Side-chain choices for a minibinder against a Burkholderiaceae chemotaxis protein

The binder covers a mixed surface on this Burkholderiaceae chemotaxis protein: a helix bearing aspartates and a phenylalanine, a largely hydrophobic strand, and several loops with exposed backbone. The binder has 93 residues and makes its contacts mainly through its second and third helices. All structures and outcomes here are computed predictions about the interface, not measurements.

Target: MNQLLLDDISDELFGGSLNYCVFLKVCTVALTEPTQTADIVSAALGKGVIAIDFVEKGVESVIETVKSSLLYAGDHAAGPSKEAIESDVLAGMLEKLVSDLRLTISQTIKVEAFTLEEGHPFYPVFWDFAFLFRAASKATIFIGASSD

Starting binder: MSRQEIINIKQEELIKAIEKLKKTVKSPRKKRSLEYILKYLEWFKKHNNEKGLLDFMNFLKKVMKYPFLKQGIVPDLTKEVIDVIEQLIEIAQ

This is the structural model for those sequences.
Amino acid sequence: MNQLLLDDISDELFGGSLNYCVFLKVCTVALTEPTQTADIVSAALGKGVIAIDFVEKGVESVIETVKSSLLYAGDHAAGPSKEAIESDVLAGMLEKLVSDLRLTISQTIKVEAFTLEEGHPFYPVFWDFAFLFRAASKATIFIGASSD
Amino acid sequence: MSRQEIINIKQEELIKAIEKLKKTVKSPRKKRSLEYILKYLEWFKKHNNEKGLLDFMNFLKKVMKYPFLKQGIVPDLTKEVIDVIEQLIEIAQ
Repeated sequence: MNQLLLDDISDELFGGSLNYCVFLKVCTVALTEPTQTADIVSAALGKGVIAIDFVEKGVESVIETVKSSLLYAGDHAAGPSKEAIESDVLAGMLEKLVSDLRLTISQTIKVEAFTLEEGHPFYPVFWDFAFLFRAASKATIFIGASSD
Repeated sequence: MSRQEIINIKQEELIKAIEKLKKTVKSPRKKRSLEYILKYLEWFKKHNNEKGLLDFMNFLKKVMKYPFLKQGIVPDLTKEVIDVIEQLIEIAQ
């Protein structure tokens, strides 16, 4: 997974939108010894961040959550443009993101969803997700949110 | 001065510039947007969270380049505010 693809998806959903913007972040943390979850969160998202409610998830649940979030249509008051949501460009970028997610998750020991109780780097309004992908030598935090 | 002290000074400059801008904005909706920005800046400063600060500054920079600012939801940021945002991004990278 790479931030450049996430930024491209965010830009595609942001262009032509009405009262709607998307934040997507991925951060990888090296694990040299047994590392507490709080230390992973702090290393990825910075000081003061509090993550709670960790729940184990399967790969298909992660993909469904991410796709349904990024395909959020909104309404006449707030949301992405119909052109962006229906575009082959977005569809192609989402296919690549799904492929990257499957590869990343196939290399992890444990997949968890969580909630940011404090210190979200973005202000979620319409949808949000947060995932921790833990492997033997690294952990990946993947966060998405949308706001007005 | 240390890197952290420089960042703290620039954060204070940004807060002051946004407070100044807020005083001139008449739209309640635009004023509320500036109040949210100040809330985030205060949180990043309180917790000394440079990663969140950088993410938020890059978000504001992205917002400034898109046409929906012309739709009146987020106020036009002054040159003073824009300059401090760009300086903060340079320092925090």

Each trial is compared with the template, meaning the best design so far. Substitutions are always in the binder, and target residues are marked as such.

1. K51->I replaces a helix 3 lysine that rests against target L45 and G46. This is expected to hurt badly. No reliable binding arrangement emerges, so there are no contacts to explain why.

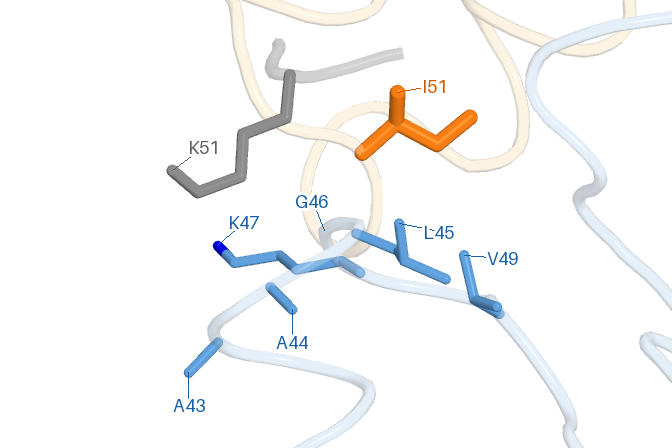
K51->I overlaid on the template's pose near target L45 and G46, with the old side chain gray, the new one orange and target residues blue. Only one of the repeated predictions is pictured each time, with dashes for its possible hydrogen bonds; only those that persist from model to model count as bonds in the text.

2. S33->K changes a helix 2 serine with no consistent target contact. It is expected to help, and the variant becomes the template. The lysine forms a salt bridge with target D148, probably because it supplies both the reach and the charge that serine lacks.

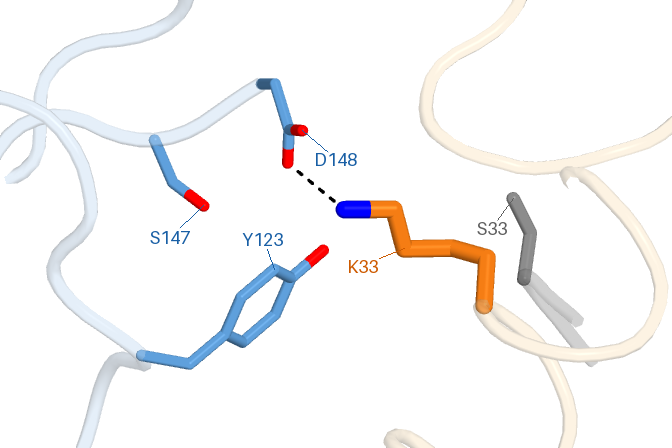
S33->K with target Y123, S147 and D148.

3. Y36->H + I37->S + F44->L + K51->I alters three helix 2 residues without stable target contacts, plus the lysine lying on target A43, L45 and G46. The set is expected to help greatly, and all four carry forward. H36 meets target Y123, I51 covers target L45 and G46, and binder K33 trades its salt bridge for a hydrogen bond to target S147. No single substitution can take the credit, but the contrast with trial 1 suggests that the effect of I51 depends on the surrounding sequence.

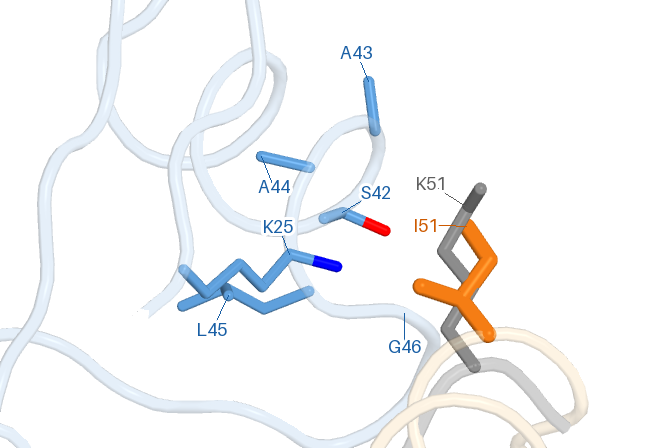
K51->I with target A43, L45 and G46.

4. K30->H + K33->Y + H47->S + F59->W replaces lysines hydrogen-bonded to target N19 and S147, a histidine against target G48, and a phenylalanine among target F14, C21, V22, F23 and F122. The combination is expected to hurt. Y33 and W59 retain their predecessors' partners, but H30 disengages, S47 only grazes target K47, and binder R29 loses a salt bridge to target D148. These losses may together account for the decline.

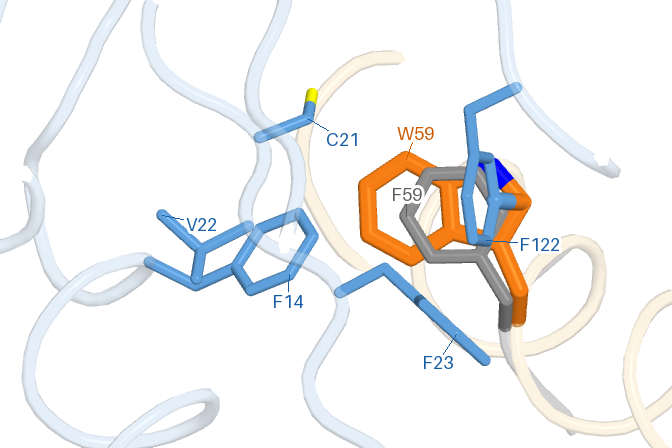
F59->W with target F14, C21, V22, F23 and F122.

5. F56->M swaps out a helix 3 ring that sits against target P121 and F122. Methionine is expected to hurt severely, and the complex can no longer be modelled with confidence. Possibly the rigid ring provides support that a flexible chain cannot.

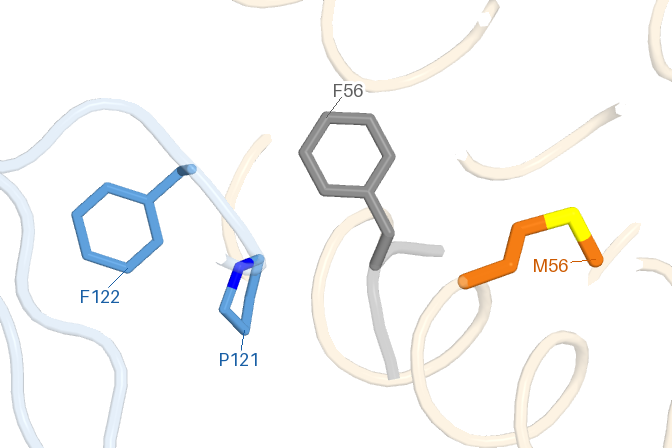
F56->M overlaid on the template's pose near target P121 and F122.

6. F59->Y adds a hydroxyl to the ring contacting target F14, C21, V22, F23 and F122. Tyrosine is expected to help and joins the template. It keeps all those partners except target F122, while binder K33 gains contact with target C21 and binder Q71 hydrogen-bonds to the backbone of target L18. With no hydrogen bond evident from the hydroxyl to the target, the benefit may come from a small shift in seating.

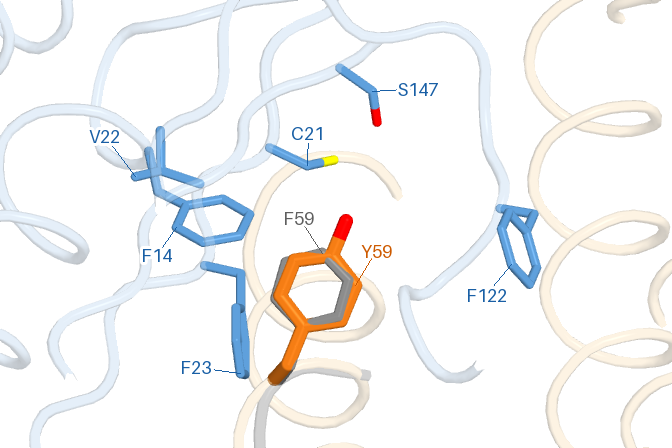
F59->Y with target F14, C21, V22, F23 and F122.

7. H36->Y restores the starting residue where histidine touches target Y123 and hydrogen-bonds to its backbone. The expected effect is negligible. Tyrosine keeps the packing without the bond, which suggests that the bond adds little.

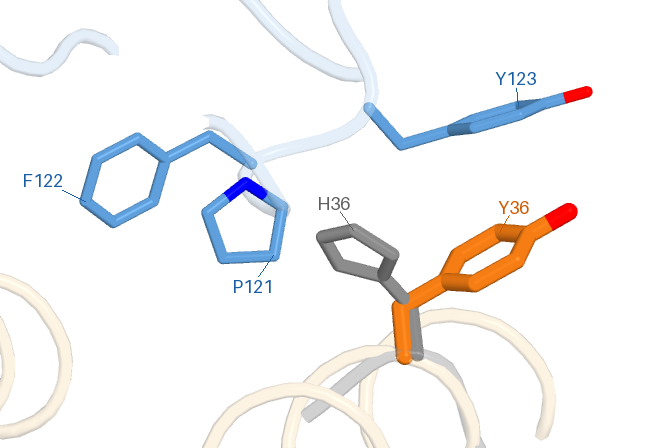
H36->Y with target P121, F122 and Y123.

8. Y40->A + N49->Q + I51->M + Q71->I spans the interface. Y40 lies along target G119 to P121, and I51 on target L45 and G46. N49 hydrogen-bonds to the target backbone at L45 and K47, as Q71 does at S17 and L18. Together the substitutions are expected to hurt greatly. Both sets of backbone bonds vanish, A40 reaches only target P121, and M51 makes just glancing contact. Any of these losses could contribute.

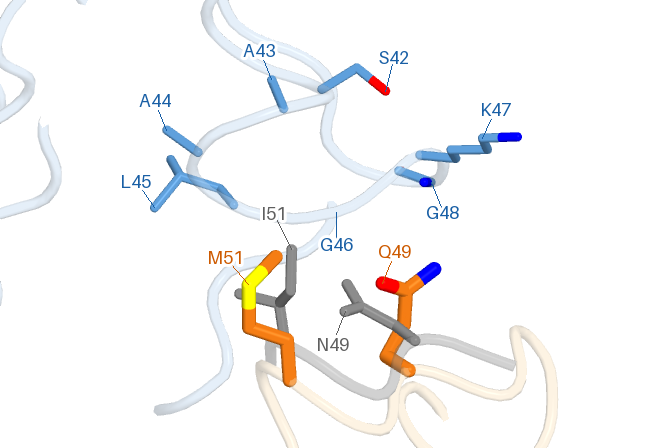
N49->Q + I51->M with target residues S42 to G48.

9. H36->D + W43->F + Y59->F + V63->F changes the histidine at target Y123, a tryptophan that covers target G48, V49, E118 and G119, and two residues sharing target F14 and C21. This variant is expected to hurt. F43 keeps the packing but lacks the indole's hydrogen bond to target E118, and F63 hardly engages, perhaps being too bulky. Undoing trial 6 probably adds to the cost.

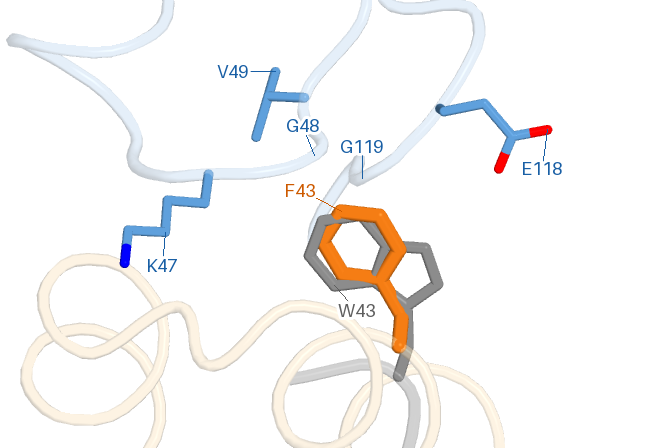
W43->F with target G48, V49, E118 and G119.

10. K30->I + N48->Q + K62->Y + K70->T replaces three residues that only brush the target, along with K62, which forms salt bridges with target D7 and D11 and a hydrogen bond with target S10. The set is expected to hurt a great deal. Y62 hydrogen-bonds to target D11 and meets target F14 and F23, but it is uncharged. The lost salt bridges are a plausible cause, though not an isolated one.

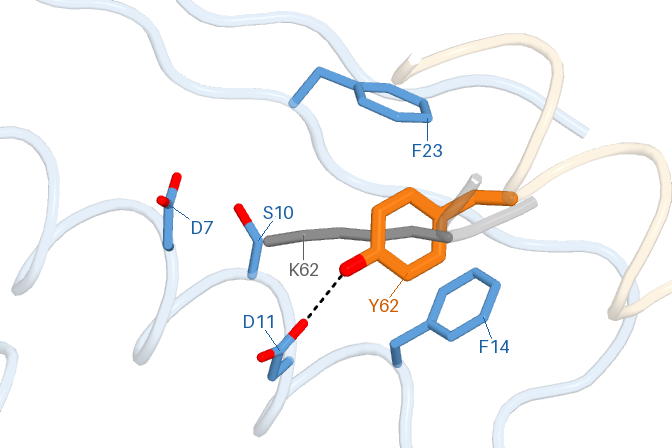
K62->Y with target D7, S10, D11, F14 and F23.

11. K33->R exchanges the lysine that contacts target C21 and D148 and hydrogen-bonds to target S147. Arginine is expected to hurt. It only skims target Y123, S147 and D148, so positive charge seems insufficient, and the broad guanidinium group may fit less well than lysine's compact tip.

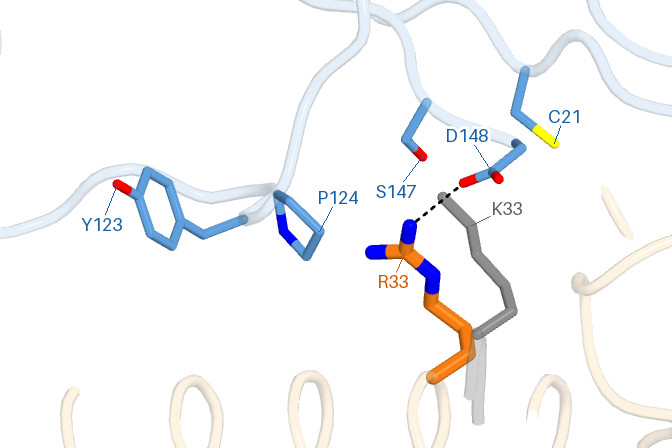
K33->R with target C21, Y123, S147 and D148.

12. H36->F puts a nonpolar ring in place of the histidine bonded to the backbone of target Y123. It is expected to make no real difference, and the template keeps histidine. Phenylalanine lies against target Y123 and P124, consistent with ring packing being enough here.

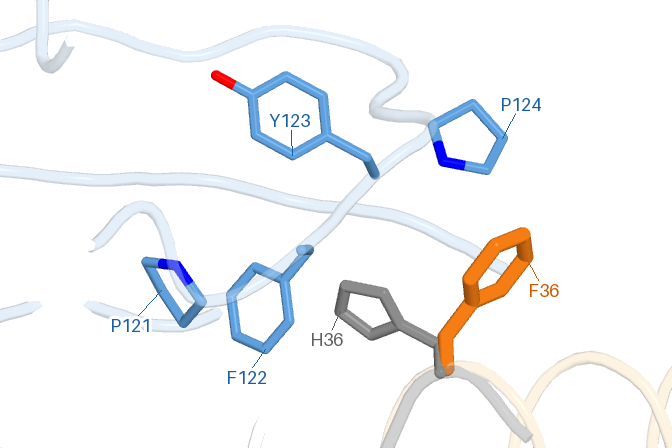
H36->F with target residues P121 to P124.

13. Q71->V replaces the helix 3 glutamine that hydrogen-bonds to the backbone of target S17 and L18. This is expected to hurt sharply. Valine makes only faint contact with target C21 and D148, and binder R29 loses its salt bridge. A short nonpolar side chain cannot reproduce the amide's bonds, which likely hold this end of the binder in place.

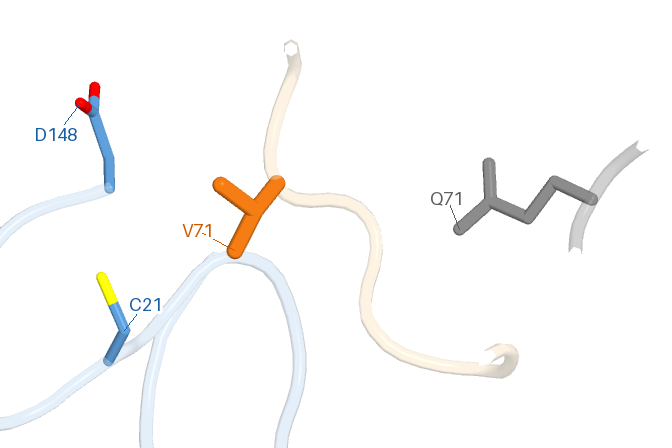
Q71->V near target C21 and D148, with the old binder overlaid on the new pose.

14. N49->Y alters the loop between helices 2 and 3, where asparagine hydrogen-bonds to the backbone of target L45 and K47. Tyrosine is expected to hurt badly. Both bonds disappear and the ring merely brushes target G46. The target loop appears to need a small polar group at just the right distance, which also fits the bonds lost with glutamine in trial 8.

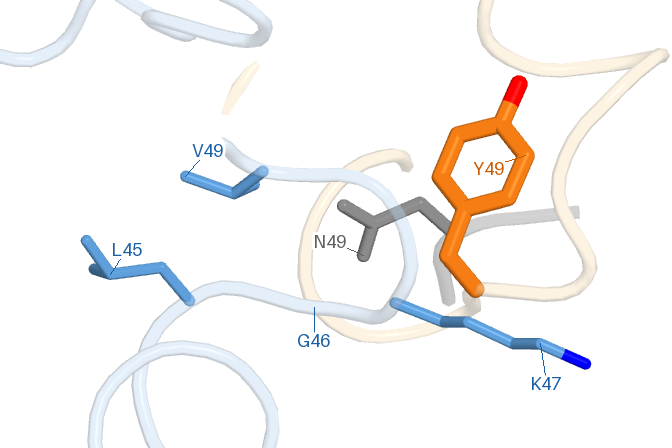
N49->Y with target L45, G46, K47 and V49.

15. K33->S returns to the starting serine where lysine engages target C21, S147 and D148. The reversal is expected to hurt. Serine scarcely reaches target Y123, and binder Y59 loses contact with target F14 and V22. Lysine's reach may therefore help seat the neighbouring helix as well.

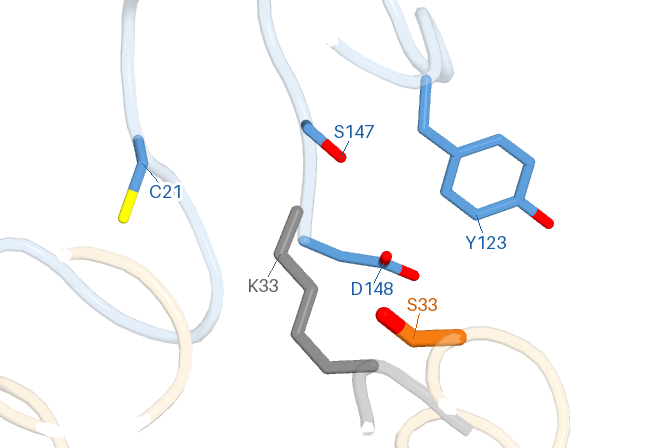
K33->S with target C21, Y123, S147 and D148.

16. R29->E + H36->N + N49->D + Y59->M replaces the arginine paired with target D148, two residues bonded to target backbone, and the tyrosine on the hydrophobic patch around target F14. The four are expected to hurt severely, and no dependable pose results. Repulsion between binder E29 and target D148 is one possibility, but the cause cannot be assigned.

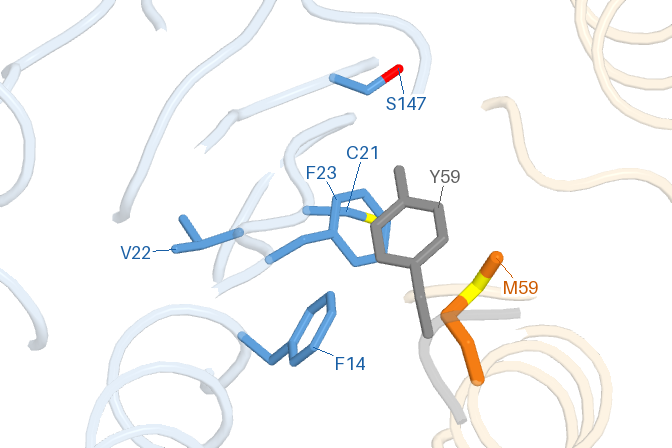
Y59->M with target F14, C21, V22 and F23.

17. R29->L changes the helix 2 arginine that rests on target N19 and forms a salt bridge with target D148. Leucine is expected to hurt. It finds no lasting target contact, and binder K33 and Y59 lose some packing. This polar edge seems to suit a long, positively charged side chain.

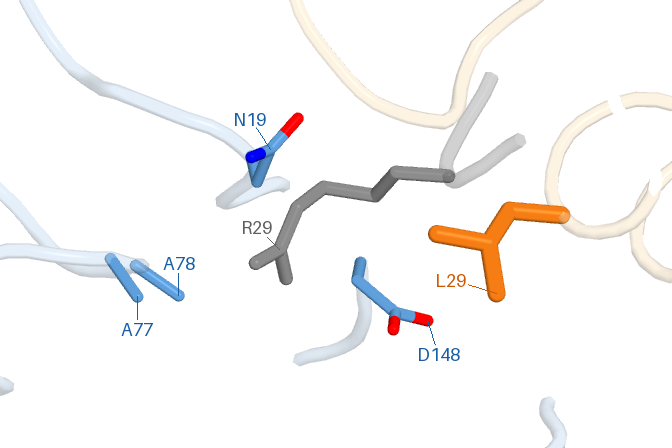
R29->L with target N19, A77, A78 and D148.

18. H36->F + I51->R + K62->R + Y66->I changes the residues facing, respectively, target Y123, target L45 and G46, target D7 and D11, and target D11, F14 and G15. The combination is expected to hurt greatly. R62 preserves both salt bridges, but R51 brings positive charge close to target K25, and I66 lacks tyrosine's hydrogen bond to target D11. Since H36->F alone is neutral, the cost probably lies among the other three.

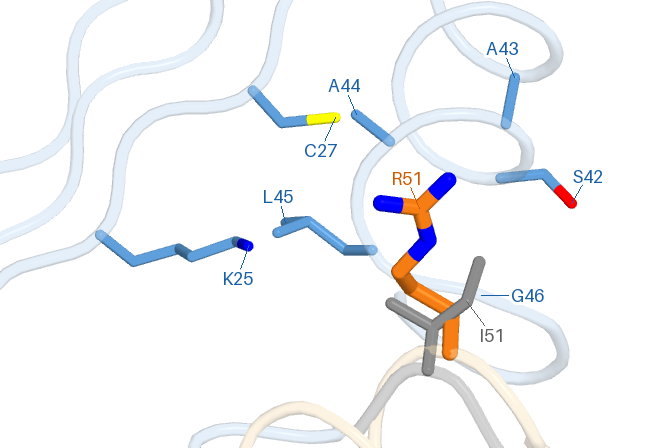
I51->R with target K25, L45 and G46.

The best design overall is the template from trial 6, carrying S33->K + Y36->H + I37->S + F44->L + K51->I + F59->Y. Its interface is modelled with confidence and predicted to be far better than that of the starting binder.

Final binder: MSRQEIINIKQEELIKAIEKLKKTVKSPRKKRKLEHSLKYLEWLKKHNNEIGLLDFMNYLKKVMKYPFLKQGIVPDLTKEVIDVIEQLIEIAQ

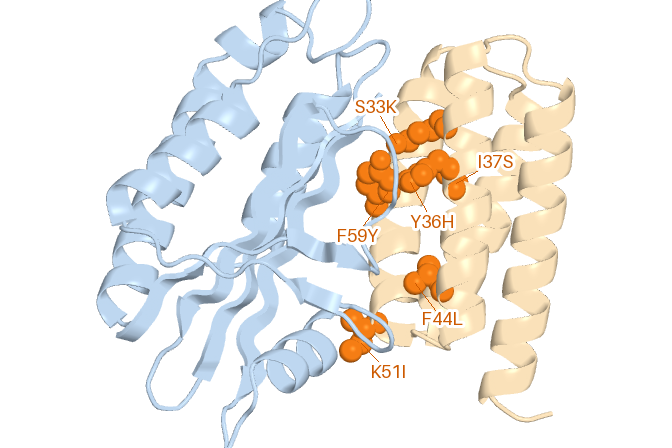
The final complex, with the target pale blue, the binder pale orange and side chains that differ from the start as orange spheres.

The predictions favor a binder that grips the target's loop backbone with two amides, N49 and Q71, and presents aromatic rings between them: F56 toward target P121 and F122, and Y59 on the patch around target F14 and C21. Near target D148 they favor binder R29 and K33, with lysine preferred to both arginine and serine at 33. Single substitutions support each of these choices, and show that binder position 36 accepts histidine, tyrosine or phenylalanine about equally.

Evidence from combined substitutions is less direct, but favors keeping binder Y40 and W43 along target E118 to P121, and binder K62 and Y66 against the acidic helix. Binder I51 belongs to the best design, yet is expected to hurt badly when placed alone in the starting sequence. The predictions argue against bulky or nonpolar replacements for the two amides, a flexible chain in place of binder F56 and, more tentatively, like charges beside target K25 or D148.